Substitutions in an antibody Fv against a HicA family toxin

The target was a type II toxin-antitoxin system HicA family toxin from Actinomycetes.

Target sequence: MDKDTRKVLQELERQGFAVRISKGGHPMVYKDGVRITTFSGSASDRRSFRNALAPLKRAGFQWPPTR

Starting Fv, with heavy (HC) and light (LC) chains each numbered sequentially: VH: EVQLVQSGAEVKKPGASVKVSCKASGYNFTSFGIHWVRQAPGQGLEWIGGILPPVDTAFYRRKFQGRVTMTADTSTSTVYMELSSLRSEDTAVYYCARRAKYGQAFAYWGQGTLVTVSS VL: DVQVTQSPSSLSASVGDRVTITCRSSESLVGIQGNNALSWYLHKPGKAPQLLIYEASNRASGVPDRFSGSGSGTDFTLTISSLQPEDFATYYCQQTFGPTRTFGQGTKVEIK

Nothing here was measured; every structure and outcome is a computed prediction.

1. The first mutant carried LC P99->N in CDR-L3, where the proline lay against target Y30 and G33. For this binder, the substitution was predicted to be binding-neutral relative to the starting design, which remained the reference. Asparagine touched the same residues, suggesting that this contact did not require the proline ring.

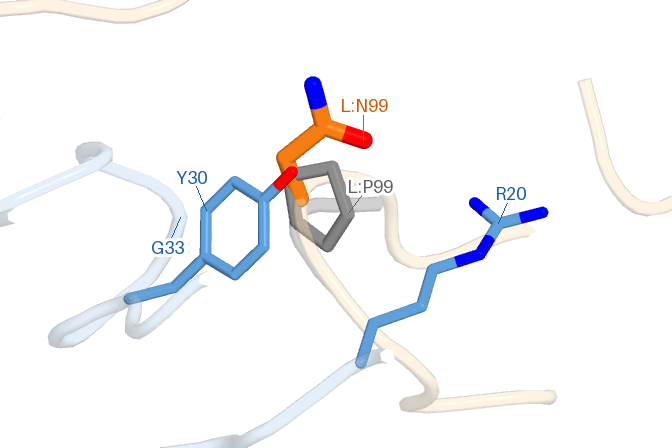
LC P99->N, with the old side chain in gray, the new one in orange, and target R20, Y30 and G33 in blue. Dashes in these pictures mark polar contacts in a single prediction; only those that persist from model to model count as bonds in the text.

2. LC Q33->S in CDR-L1 came with LC P99->K. The glutamine had rested on Q10 and E13 of a target helix, hydrogen bonding to the Q10 backbone and, through its own backbone, to E13. The mutant was modelled as comparable to the reference and was not kept. Serine traded the Q10 hydrogen bond for a side-chain bond to E13, while lysine preserved the proline's contacts.

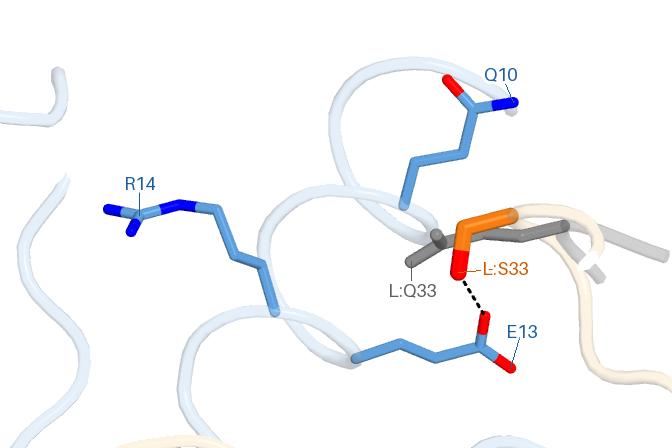
LC Q33->S beside target Q10, E13 and R14.

3. HC Y102->W enlarged a CDR-H3 aromatic that leaned on target R14. There was reason to expect neither stronger nor weaker binding, and the reference stood. Tryptophan only grazed R14, so the original contact probably contributed little.

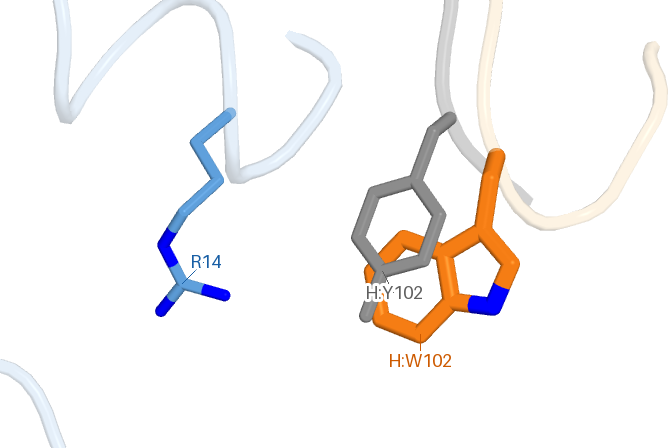
HC Y102->W beside target R14.

4. HC Y102->N and LC P99->S replaced the rings next to target R14 and target Y30 and G33, respectively. The pair was predicted to be binding-neutral and was set aside. Asparagine had no lasting target contact, serine kept the proline's partners, and HC R99 settled against target D32. Neither ring appeared essential.

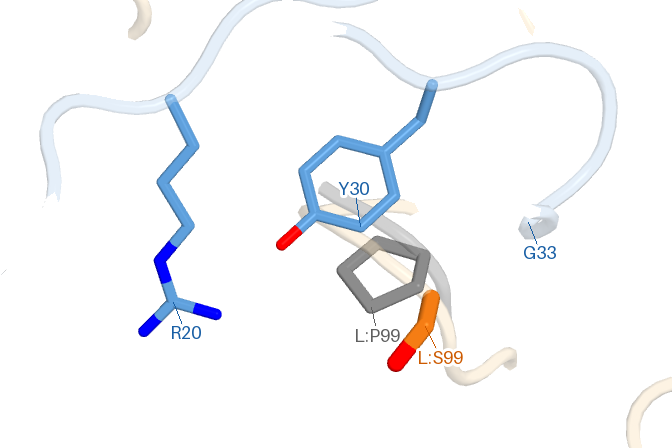
LC P99->S with target R20, Y30 and G33.

5. HC R99->K altered a CDR-H3 arginine that touched target G16 and formed a salt bridge with target D32. The lysine mutant was a comparable hit in the prediction, leaving the reference unchanged. It kept the G16 contact without the salt bridge, which therefore seemed dispensable, at least with a flexible cation still present.

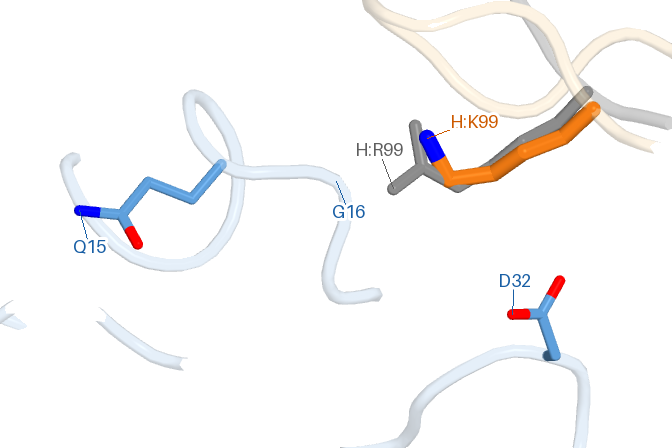
HC R99->K among target Q15, G16 and D32.

6. HC Y102->D and LC P99->L put an acid in place of the tyrosine on target R14 and a branched hydrophobe in place of the proline on target Y30 and G33. There was reason to expect far weaker binding, and both were dropped. The complex could not be modelled reliably, so no contacts explain the loss, and neither substitution can be blamed alone.

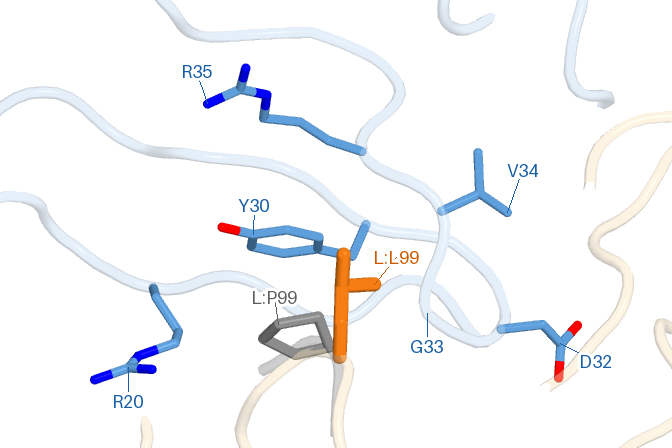
LC P99->L overlaid on the reference pose, near target R20, Y30 and D32 through R35.

7. HC P54->L changed a CDR-H2 proline that had no persistent contact with the target. For this binder, the substitution was predicted to help binding greatly, and the mutant became the reference. Leucine reached A59 in a target helix, although HC L52 lost its contact with target V34. The added nonpolar contact was a plausible cause, as was freeing the loop from proline's backbone constraint.

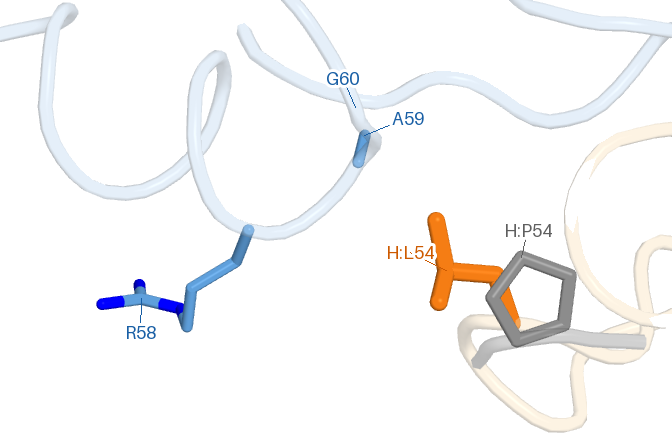
HC P54->L near target R58, A59 and G60.

8. HC L54->T shortened the residue on target A59, and LC Q33->A trimmed the glutamine, which now lay along target Q10, E13 and R14. Predicted binding was comparable to that of the reference, which was retained. Threonine still met A59, and alanine kept the Q10 contact and the backbone bond to E13. HC R99 and Q104 gained hydrogen bonds to the target backbone at Q15 and F17, respectively. Leucine itself may thus not have been required, though compensation was possible.

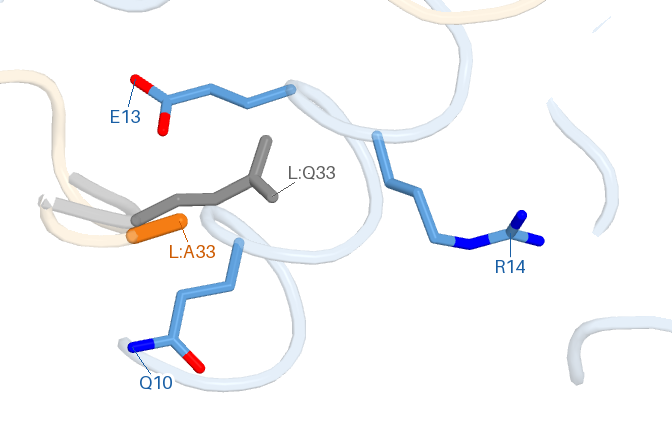
LC Q33->A beside target Q10, E13 and R14.

9. HC Y102->N was paired with LC A37->S in CDR-L1. The tyrosine by now only brushed target R14, and the alanine had no stable target partner. There was reason to expect essentially unchanged binding, and neither was adopted. Neither new side chain engaged the target steadily, consistent with peripheral positions.

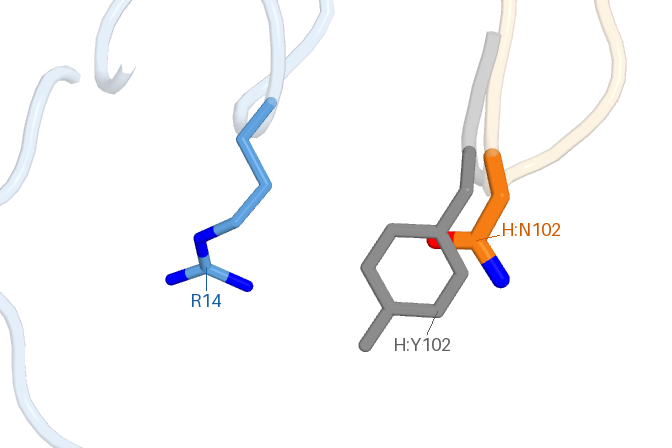
HC Y102->N near target R14.

10. LC Q33->S was made alone, removing the glutamine that spanned target Q10, E13 and R14. This mutant was a stronger predicted hit and became the reference. Serine hydrogen bonded to E13 through both backbone and hydroxyl, and a short donor may have held that carboxylate at little cost in flexibility. Its lack of benefit in mutant 2 could reflect the accompanying LC K99 or the earlier background.

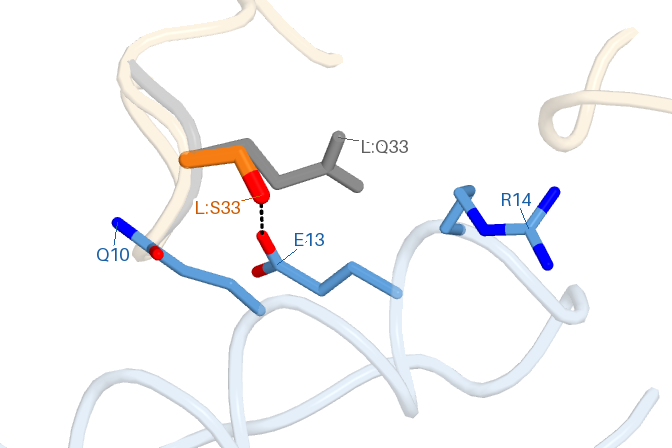
LC Q33->S with target Q10, E13 and R14.

11. LC G98->D added an acid to CDR-L3, where glycine had skimmed target A18, R20 and Y30. For this binder, it was computed to be binding-neutral and was not retained. Aspartate formed a salt bridge with R20, but HC V55 lost contact with target A59 and HC F59 with target V34, perhaps cancelling the gain.

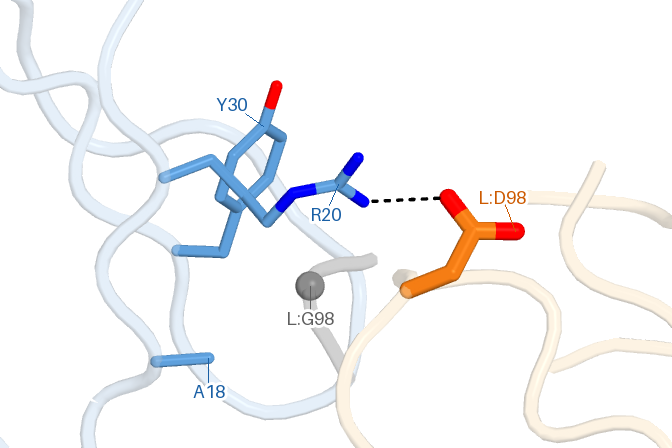
LC G98->D near target A18, R20 and Y30.

12. LC S33->Y put a large aromatic in place of the serine bonded to target E13. There was reason to expect much weaker binding, so serine stayed. Tyrosine lay against target L9 and Q10 and bonded to the Q10 backbone, but the E13 bonds disappeared, and LC I32 drew away from target Q10 and I21. The ring probably displaced the loop, since glutamine, alanine and serine had all allowed the backbone bond to E13.

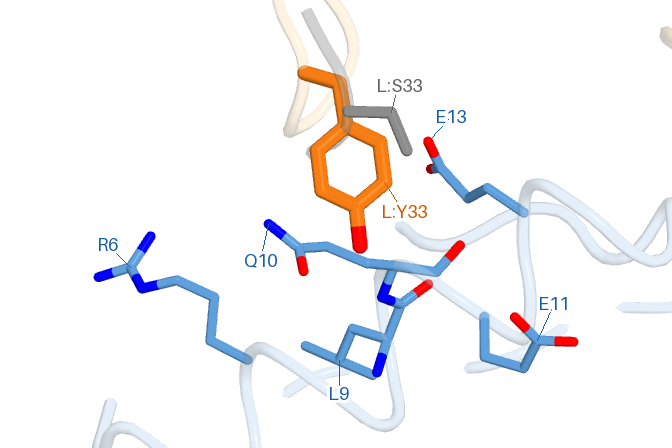
LC S33->Y beside target R6, L9, Q10, E11 and E13.

13. HC R99->Y replaced the arginine that touched target G16, paired with target D32 and sat near the like charge of target K31. The mutant was modelled as a far weaker hit than the reference and was discarded. Tyrosine rested on D32, HC Q104 shifted its hydrogen bond from the backbone of target G16 to that of F17, and HC Y102 closed on target R14. Since lysine had been tolerated without the salt bridge, lost positive charge or the rigid ring was the likelier cause.

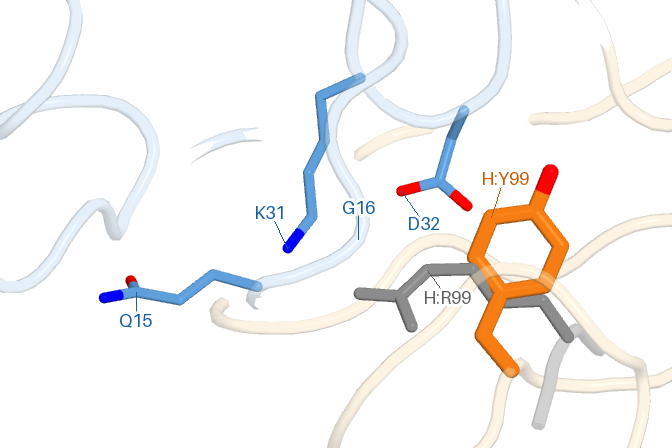
HC R99->Y among target Q15, G16, K31 and D32.

14. HC Y102->K came with LC G31->T in CDR-L1, replacing residues in glancing contact with target R14 and E13, respectively. Together they were predicted to help binding, and both entered the reference. Lysine found no steady partner, and threonine still only grazed E13. HC R99 was no longer close to target K31, and LC I32 lost its contact with target Q10. Reduced charge repulsion may have helped, but the contacts gave no clear explanation and singled out neither substitution.

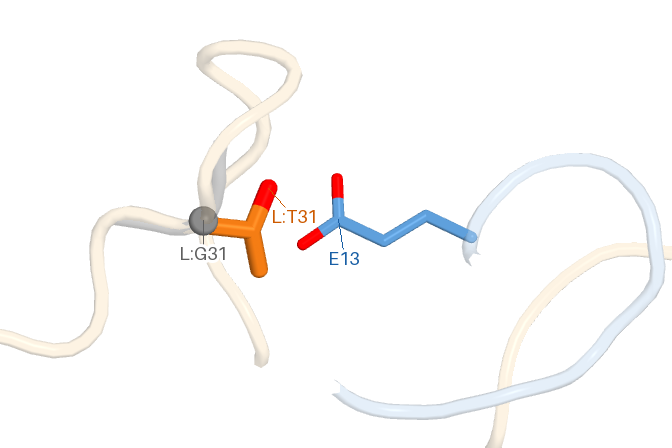
LC G31->T beside target E13.

15. HC A58->L in CDR-H2 was combined with LC I32->L in CDR-L1. The alanine had scarcely reached target V34, whereas the isoleucine nestled among target L9, E13, V19 and I21. There was reason to expect weaker binding, and the reference held. HC L58 remained marginal, while LC L32 gained a backbone bond to target Q10 but no longer pressed against E13 or I21. A poorer fit there seemed plausible, although it was not tested alone.

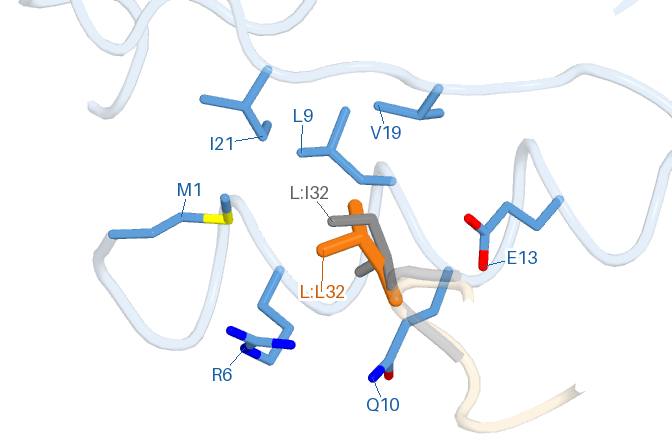
LC I32->L among target L9, Q10, E13, V19 and I21.

16. LC I32->V removed a carbon from the same isoleucine, between the target's helix and strand. The mutant was a comparable predicted hit and did not replace the reference. Valine lost target I21 but kept L9, E13, V19 and the backbone bond to E13, suggesting that beta branching mattered more than reaching I21.

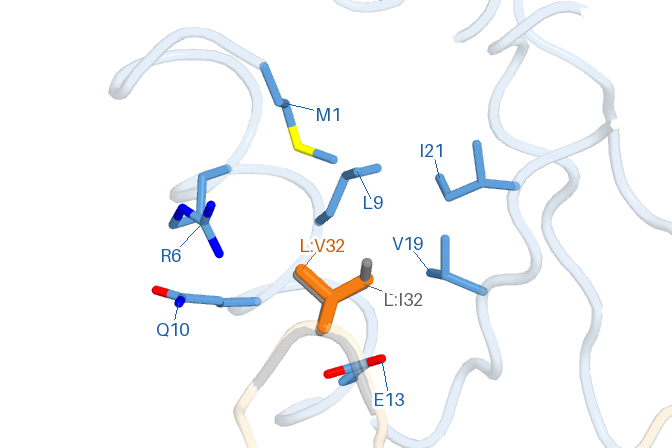
LC I32->V among target L9, Q10, E13, V19 and I21.

The best design overall was mutant 14, which carried HC P54->L, HC Y102->K, LC G31->T and LC Q33->S. Its interface was modelled with confidence, and it was predicted to bind far better than the starting design.

Final sequence: VH: EVQLVQSGAEVKKPGASVKVSCKASGYNFTSFGIHWVRQAPGQGLEWIGGILPLVDTAFYRRKFQGRVTMTADTSTSTVYMELSSLRSEDTAVYYCARRAKKGQAFAYWGQGTLVTVSS VL: DVQVTQSPSSLSASVGDRVTITCRSSESLVTISGNNALSWYLHKPGKAPQLLIYEASNRASGVPDRFSGSGSGTDFTLTISSLQPEDFATYYCQQTFGPTRTFGQGTKVEIK

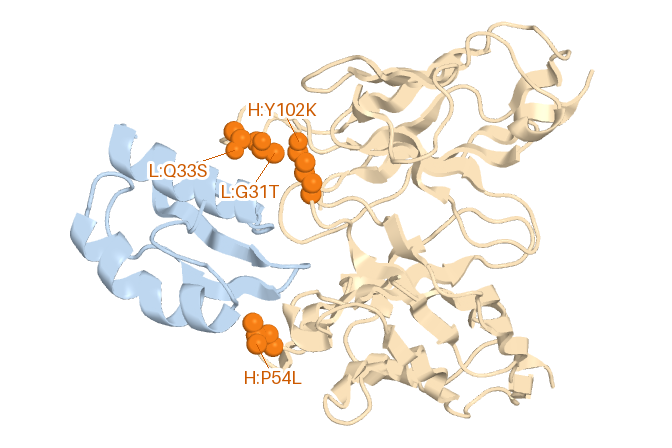
The final complex, with the target in pale blue, the binder in pale orange and the substituted side chains as orange spheres.

Against this target, the predictions favored a side chain at HC 54 that reached target A59, with leucine giving the largest gain. They also favored a small hydrogen-bond donor at LC 33 for target E13, a beta-branched hydrophobe at LC 32 for target L9 and V19, and a flexible cation at HC 99 near target G16 and D32. HC K102 and LC T31 were favored as a pair, while LC 99 accepted several polar residues. Other contacts were present at both start and finish but went untested: HC S31, G33, H35 and L52 held target K31 and D32, HC T57 and F59 covered target V34, and LC E27 and F97 engaged target R20. The predictions argued against tyrosine at LC 33 or HC 99, against HC D102 with LC L99, and against HC L58 with LC L32.